# Side-chain replacements in a minibinder against the EAF3 MRG domain

The target is the MRG domain of chromatin modification-related protein EAF3 from Cryptococcus neoformans var. neoformans serotype D.

Target sequence: KRPEVKIVIPDVLKLVLVDDWENVTKNNQLVALPRKPNVRELLEEYRQYASASKKQERSDRATALLSEIISGITLYFDKALGNNLLYRFERAQYVEQKRQNPEKPMSEIYGAEHLLRLFVNFGPFIAYTNIDTESLNILRDYINDIMQWMIKEQKRLFMKEYEETTTHYQNLSR

Starting minibinder, 93 residues: PRDPESRRLVDRAEALLRQVSAALDRGDADEAKAVGEELIAVFAELAAKHEDQDAAFGGNLLQALLDDIDPSDPWRKLLVLRHGRFFIDYLRL

Modelled complex:
């Protein structure tokens, strides 16, 4: 039994998540794919931002840890997207992306919107991992920092208006 | 939903959301959170019964909104009630 590590979603991103849920599950809207930036790109941007912003007191270990965190989040995202991060209405869009781009990881197609969904589910998911408490606290702290950075870059990272879907798509997605 | 059990559960969820709203209006964060967790349990039961992953995520999102609920903060109050209302409307379809 592991102590629960909770990720508290900042208020600005709570609104993004509520809008995202409504847009897709009630309003028959989708984000355009591939997203720009995609998850791989935005996490690399965060890595560069974090390296510069932390006012470098030169540490190869700190740099290696950040890179490990980013790689881990990217890996979790790629593994979770298809099974855990999609609403039912998005399934047909996902299937078509996999058909068109069978070699691309999901982090090269999906963006900040779907990354946020990973963070909502991350607490329960982490509880069953084999990661020690100190490492979990460090991961939580980095996820919190990533979310603050996403707020700072909100207008660039998040789609302003989701796209309407055709009646044909809506019928496929029933 | 079509079956009577699911309809009763959705009706109970509606009543629970009204109780959350009332607790927030009274400034009672502890009650709002406790009733909100009952509401989330109803959502989880419906999600599992219907194998509805959208509903499961909707419940997880509600939990995230409740985790730091503050009745003195109109923004947090609004988001909980807005999501709860939209989610119940989703479940009735």
């Amino acid at each position: 039994k592991r102590p629960e590590v909770k990720i508290v979603i900042p208020d600005v991103l709570k609104l993004v998540l509520v809008d995202d849920w409504e847009n897709v599950t009630k309003n028959n809207q989708l984000v355009a794919l591939p997203r720009k930036p995609n998850v791989r790109e935005l996490l690399e941007e965060y890595r560069q931002y974090a390296s510069a912003s932390k006012k470098q007191e030169r540490s190869d270990r700190a740099t290696a840890l950040l890179s490990e965190i980013i790689s881990g989040i990217t890996l979790y995202f790629d593994k979770a997207l298809g099974n855990n991060l999609l609403y039912r209405f998005e399934r047909a869009q996902y299937v078509e992306q996999k058909r068109q781009n069978p070699e691309k990881p999901m982090s090269e197609i999906y963006g900040a919107e779907h990354l946020l969904r990973l963070f909502v589910n991350f607490g329960p998911f982490i509880a069953y991992t084999n990661i020690d408490t100190e490492s979990l606290n460090i991961l939580r702290d980095y996820i919190n920092d990533i979310m603050q950075w996403m707020i700072k870059e909100q207008k660039r990272l998040f789609m302003k208006e989701y796209e309407e879907t055709t009646t044909h798509y809506q019928n496929l997605s029933r | 939903p079509r079956d009577p059990e699911s309809r009763r559960l959705v009706d109970r969820a509606e009543a629970l959301l009204r109780q959350v709203s009332a607790a927030l209006d009274r400034g009672d964060a502890d009650e709002a959170k406790a009733v909100g967790e009952e509401l989330i349990a109803v959502f989880a039961e419906l999600a599992a019964k219907h194998e509805d992953q959208d509903a499961a995520f909707g419940g997880n999102l509600l939990q995230a909104l409740l985790d730091d609920i503050d009745p003195s903060d109109p923004w947090r109050k609004l988001l909980v009630l807005r999501h709860g209302r939209f989610f119940i409307d989703y479940l009735r379809l």

The site centres on a target helix that presents hydrophobic L15, L17, V18 and W21 among charged D11, K14, D19 and E22. Nearby lie target Y87 and R88, and a helical stretch carrying R117, V120 and N121. The binder covers this surface with its helices 3 and 4.

All structures here are models, and each gain, loss or retention of binding is a computed judgement rather than a measurement. Every trial is compared with the baseline, the best design so far, and its replacements are carried forward only where stated. Replacements always belong to the binder, and target residues are labelled as such.

## Polar and aromatic contacts on helices 3 and 4

The first trial is R82K/F86I. Binder R82 rests on target V18 and forms salt bridges with target D19 and E22, while F86 lies against that same glutamate. The pair is predicted to be deleterious. Lysine keeps only the bridge to target D19, and isoleucine adds contact with target W21. Arginine's broad, forked head may be better at spanning both acids.

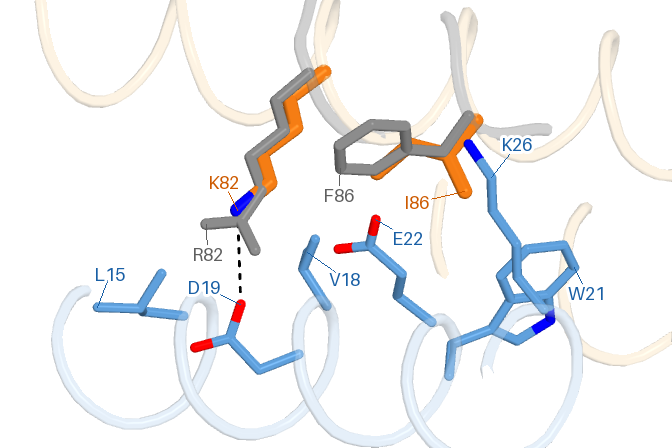
R82K/F86I near target V18, D19, W21 and E22, with old side chains in gray, new ones in orange and target residues in blue. Here and below, any dashes link polar atoms that lie close in one sampled model; only those that persist from model to model count as bonds in the text.

D54I/F57K alters two neighbours of target Y87. Binder D54 also hydrogen-bonds to the target R88 backbone, and F57 nestles against target R117, V120 and N121. The variant scores below the baseline. It docks differently, with I54 on target A127 and Y128 and K57 bonded to the target R2 backbone, suggesting that the original pair helps position the binder.

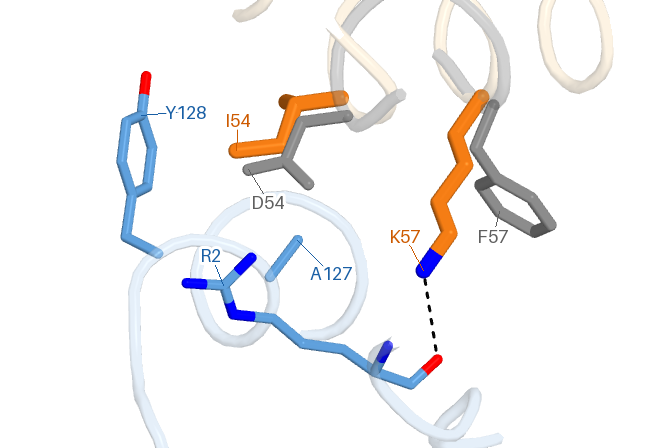
D54I/F57K near target R2, A127 and Y128, with the old binder laid onto the new pose.

In D68H/Y90M, the original aspartate pairs with target K14 near V8 and D11, and the tyrosine touches target W21 and hydrogen-bonds to target R88. The change is predicted to destabilize the complex severely. No reliable binding arrangement emerges, so contacts cannot explain the loss.

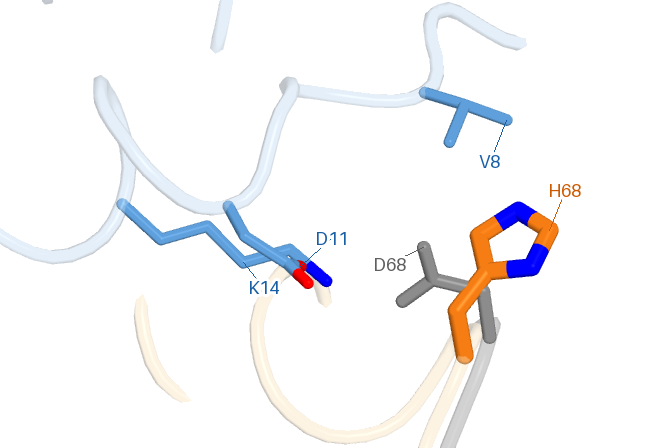
D68H beside target V8, D11 and K14.

N60M/Y90D replaces the same tyrosine along with N60, a hydrogen-bond partner of target N121. It scores far below the baseline. Methionine lies against target V120, N121 and P124, and aspartate pairs with target K26. These contacts apparently cannot make up for the lost hydrogen bonds and aromatic packing.

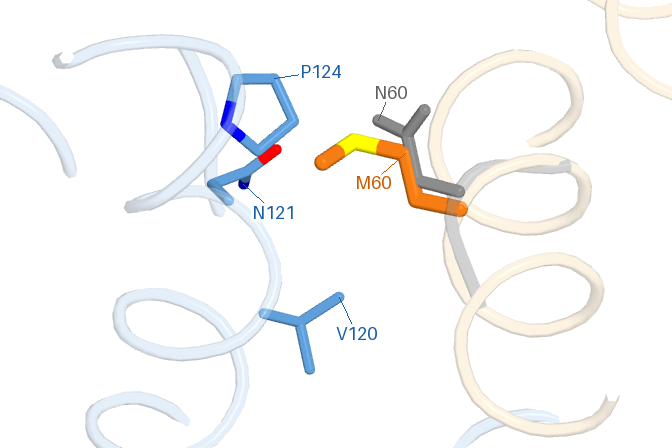
N60M beside target V120, N121 and P124.

A64H/F86L changes an alanine that only grazes target I9 and K14, and the phenylalanine on target E22. The pair is predicted to be strongly beneficial and becomes the baseline. H64 fits against target I9 and V120 and hydrogen-bonds to the target backbone at I7 and V120, while L86 touches target W21 and E22. Histidine plausibly fills an underused space while satisfying backbone polar groups, although its contribution is not separated from leucine's.

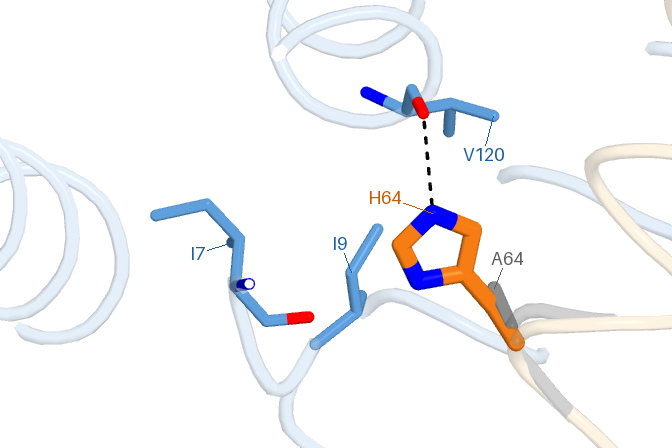
A64H among target I7, I9 and V120.

## Helix 3 and its neighbours on helix 4

Q53I/N60F exchanges two amides for hydrophobic groups. In this baseline, Q53 hydrogen-bonds to the target N83 backbone and N60 to target N121. The predicted effect is strongly deleterious. Isoleucine only brushes target L86 and R88, and phenylalanine leans on target N121. Neither side chain can hydrogen-bond, which probably contributes to the loss.

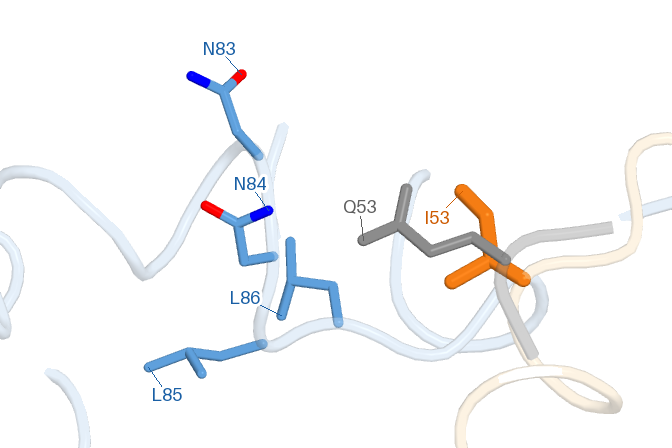
Q53I beside target N83, N84, L85 and L86.

N60A/W75F shortens that asparagine and the tryptophan resting on target L15. The result falls below the baseline. F75 reaches target D11 and L15, but A60 scarcely meets target V120 and N121. The missing hydrogen bond is again a likely cost.

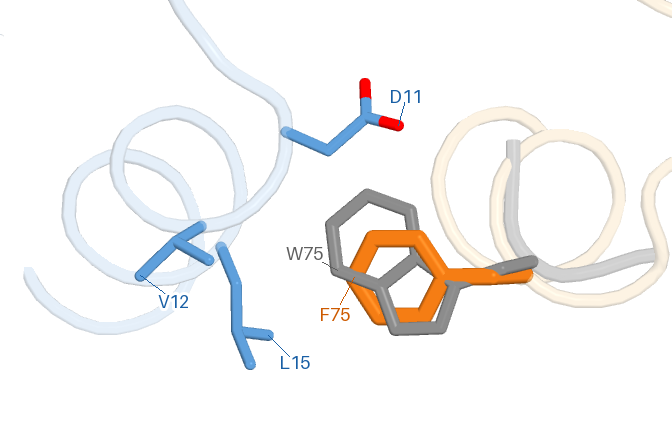
W75F beside target D11, V12 and L15.

D54F/R82H replaces the aspartate at target Y87 and R88 and the arginine bridging target D19 and E22. It is predicted to destabilize the complex greatly. F54 spreads over target residues N84 to Y87 without the backbone bond, and H82 hydrogen-bonds to target E22. Shorter and mostly uncharged, histidine is probably a poor substitute for both salt bridges.

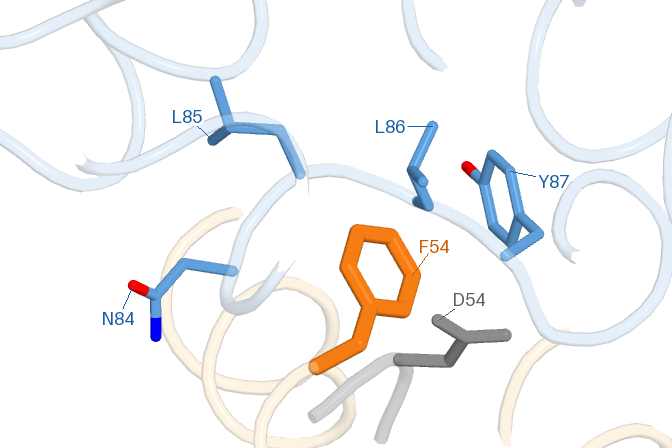
D54F along target N84 to Y87, with the old binder laid onto the new pose.

Q53R/L65N changes the glutamine bonded to target N83 and the leucine lying along target K14. This variant scores far below the baseline. Its placement on the target is uncertain, leaving the cause unresolved.

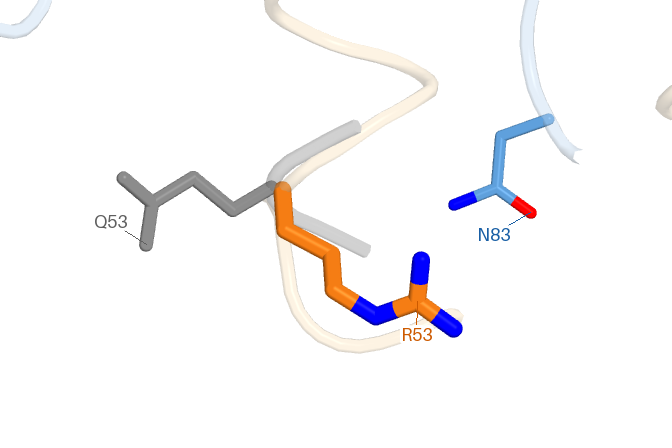
Q53R near target N83, with the old binder superimposed on the new pose.

F57W/H64L enlarges the ring beside target Y87 and replaces the histidine bonded to target I7 and V120. The combination is predicted to be highly deleterious. W57 keeps the same partners. L64 still touches target I9 and V120 and adds target K14, but lacks histidine's side-chain hydrogen bonds, suggesting that filling this space is not enough.

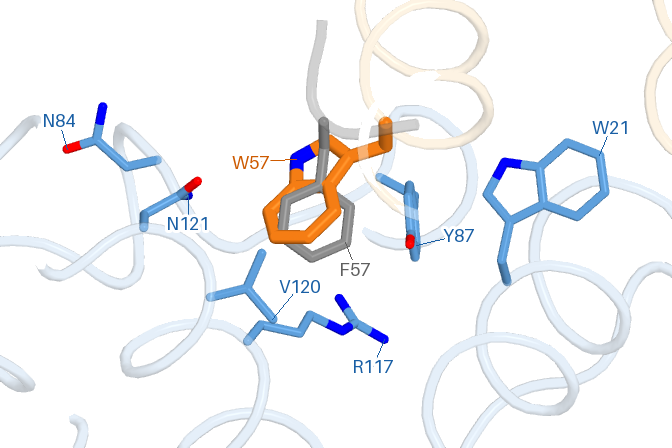
F57W among target Y87, R117, V120 and N121.

D54Q/R82N puts neutral amides in place of the aspartate bonded to target R88 and the arginine paired with target D19 and E22. A large destabilization is predicted. The model yields no dependable pose, so lost charge pairing is only a possible explanation.

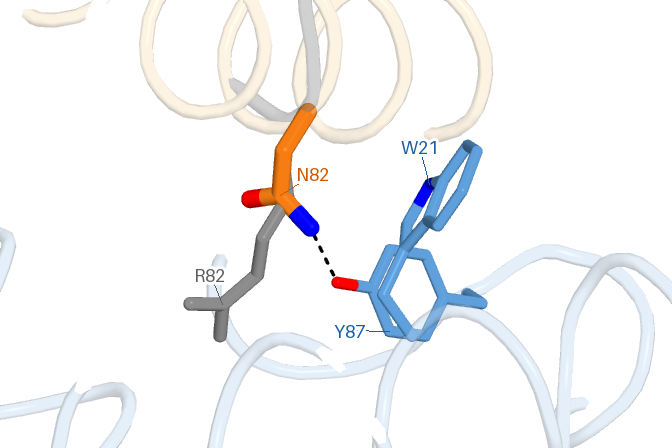
R82N with target W21 and Y87, the old binder laid onto the new pose.

Q53R/R76K alters the partner of the target N83 backbone and an arginine that forms a salt bridge with target D11. It scores below the baseline. Both interactions survive, but R53 approaches target R91, and binder H64 loses its bond to target I7. Charge repulsion or a small shift in seating may be responsible.

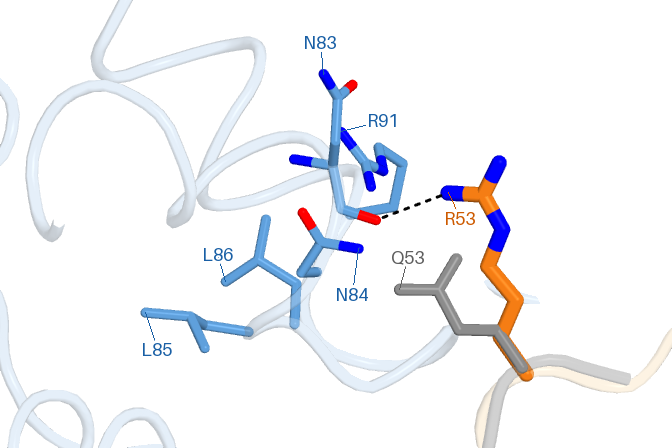
Q53R near target N83 and R91.

## The binder's C-terminus and the surface around target W21

V80F/L93R involves two residues without lasting target contact. The pair is predicted to be slightly beneficial and is carried forward. F80 still has no consistent target partner, and R93 only skims target K26, so the contacts do not explain this small gain.

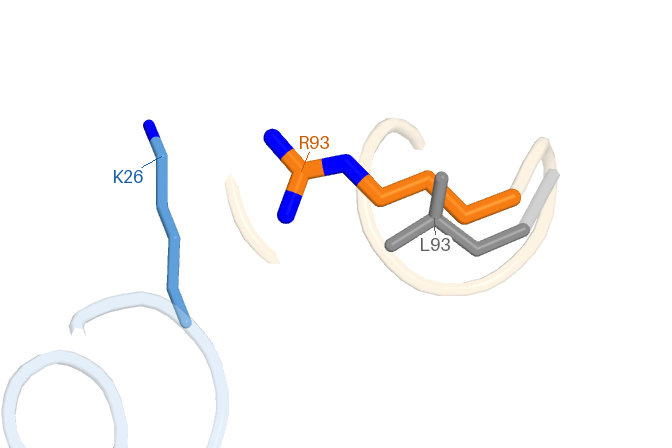
L93R near target K26.

D54S/F57W returns to the two binder residues against target Y87. It is predicted to be neutral, and the baseline stands. Serine preserves the bond to the target R88 backbone, while tryptophan adds contacts with target L17 and W21 and a bond to the target R117 backbone. Tryptophan's tolerance here hints that H64L drove the loss in F57W/H64L, though the backgrounds differ.

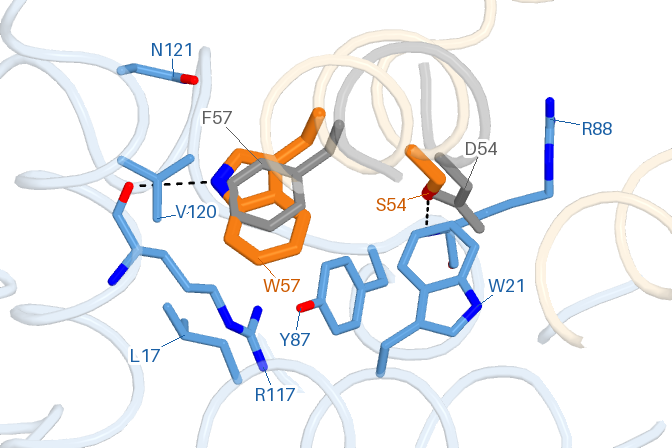
D54S/F57W among target L17, W21, Y87, R88 and R117.

G58Y/R93Y places tyrosines where glycine lightly meets target W21 and arginine lightly meets target K26. The variant scores far below the baseline and cannot be placed with confidence. A bulky ring at the glycine position might crowd the interface, but no contacts confirm this.

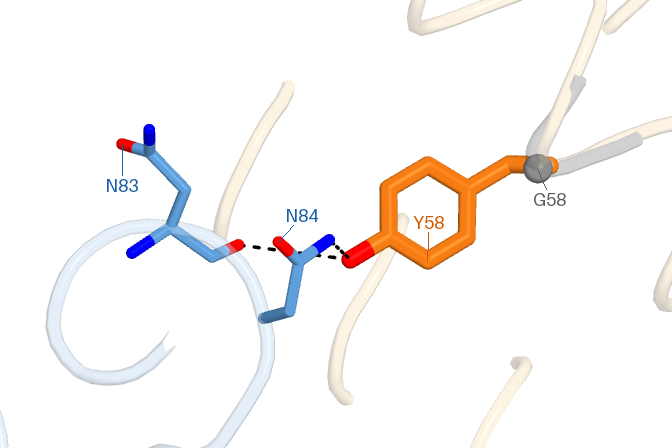
G58Y near target N83 and N84, with the old binder overlaid on the new pose.

L65E/H83L replaces the leucine on target K14 and the histidine on target V18 and W21. It is predicted to be strongly deleterious. E65 gains a salt bridge to target K14 but sits near target D11, and L83 loses target W21. Repulsion and reduced packing may outweigh the new charge pair.

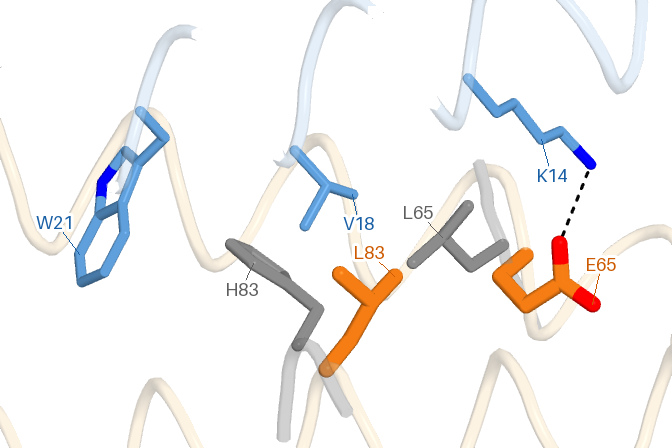
L65E/H83L beside target K14, V18 and W21.

L61Y/H64F changes the leucine against target L17 and V18 and the histidine bonded to the target backbone. The predicted destabilization is large. Y61 trades target V18 for W21 and bonds to target Y87, while F64 touches target I9, K14 and L17 without hydrogen bonds. As with H64L, losing those bonds is a plausible cost, although tyrosine's bulk may also matter.

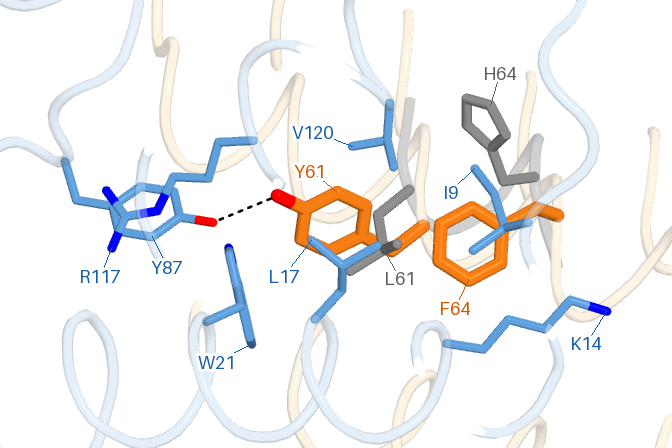
L61Y/H64F among target I9, K14, L17, W21 and Y87.

F87M/Y90F modifies two rings that both lie against target W21. The pair is predicted to stabilize the complex and is retained. Both new residues keep that contact, F90 adds target T25, and binder D54 now also reaches target W21. Tyrosine's hydrogen bond to target R88 is already absent from the baseline, so its hydroxyl may be dispensable, with the gain perhaps coming from a closer fit.

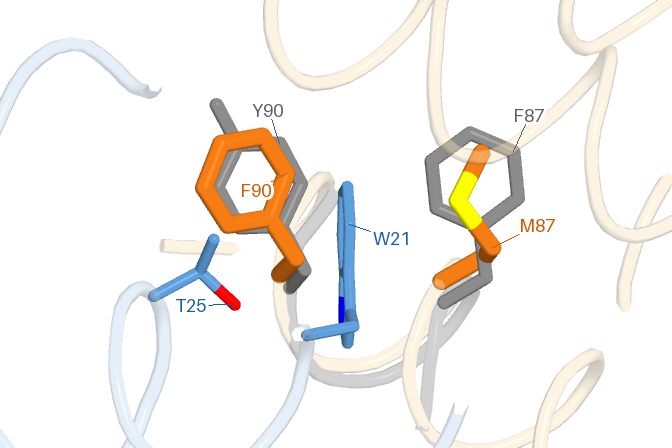
F87M/Y90F beside target W21 and T25.

## The interface as a whole

The best design of the series carries A64H/V80F/F86L/F87M/Y90F/L93R. It scores far above the start, and its interface is predicted with confidence.

Final sequence: PRDPESRRLVDRAEALLRQVSAALDRGDADEAKAVGEELIAVFAELAAKHEDQDAAFGGNLLQHLLDDIDPSDPWRKLLFLRHGRLMIDFLRR

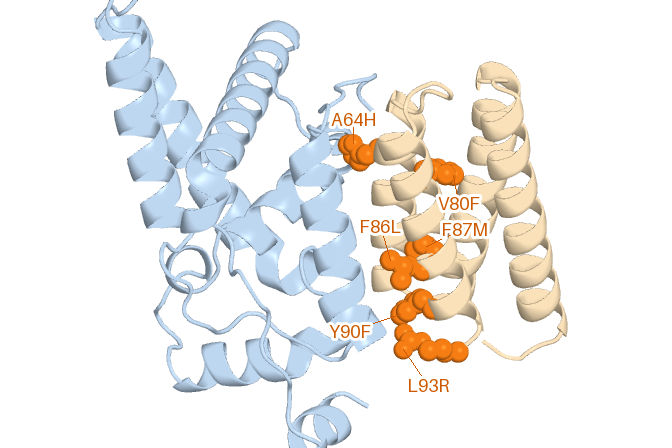
The final complex, with the target in pale blue, the binder in pale orange and side chains that differ from the start as orange spheres.

Because replacements come in pairs, preferences at single positions remain inferences. On binder helix 3, the predictions favor hydrogen bonding around a hydrophobic centre. Histidine at 64 engages the target backbone at I7 and V120, asparagine at 60 meets target N121, glutamine at 53 reaches target N83, and a small polar residue at 54 bonds to target R88. Among them, the preferred designs keep an aromatic ring at 57, glycine at 58 and leucines at 61 and 65.

On binder helix 4, the predictions favor arginines at 76 and 82 facing the target's acids, W75 and L79 over target L15, and H83, L86, M87 and F90 around target W21. They disfavor trading the hydrogen-bonding side chains of helix 3 for purely hydrophobic ones, shortening the arginine at 82, removing the ring at 57 or 90, and adding a charge beside a like charge on the target.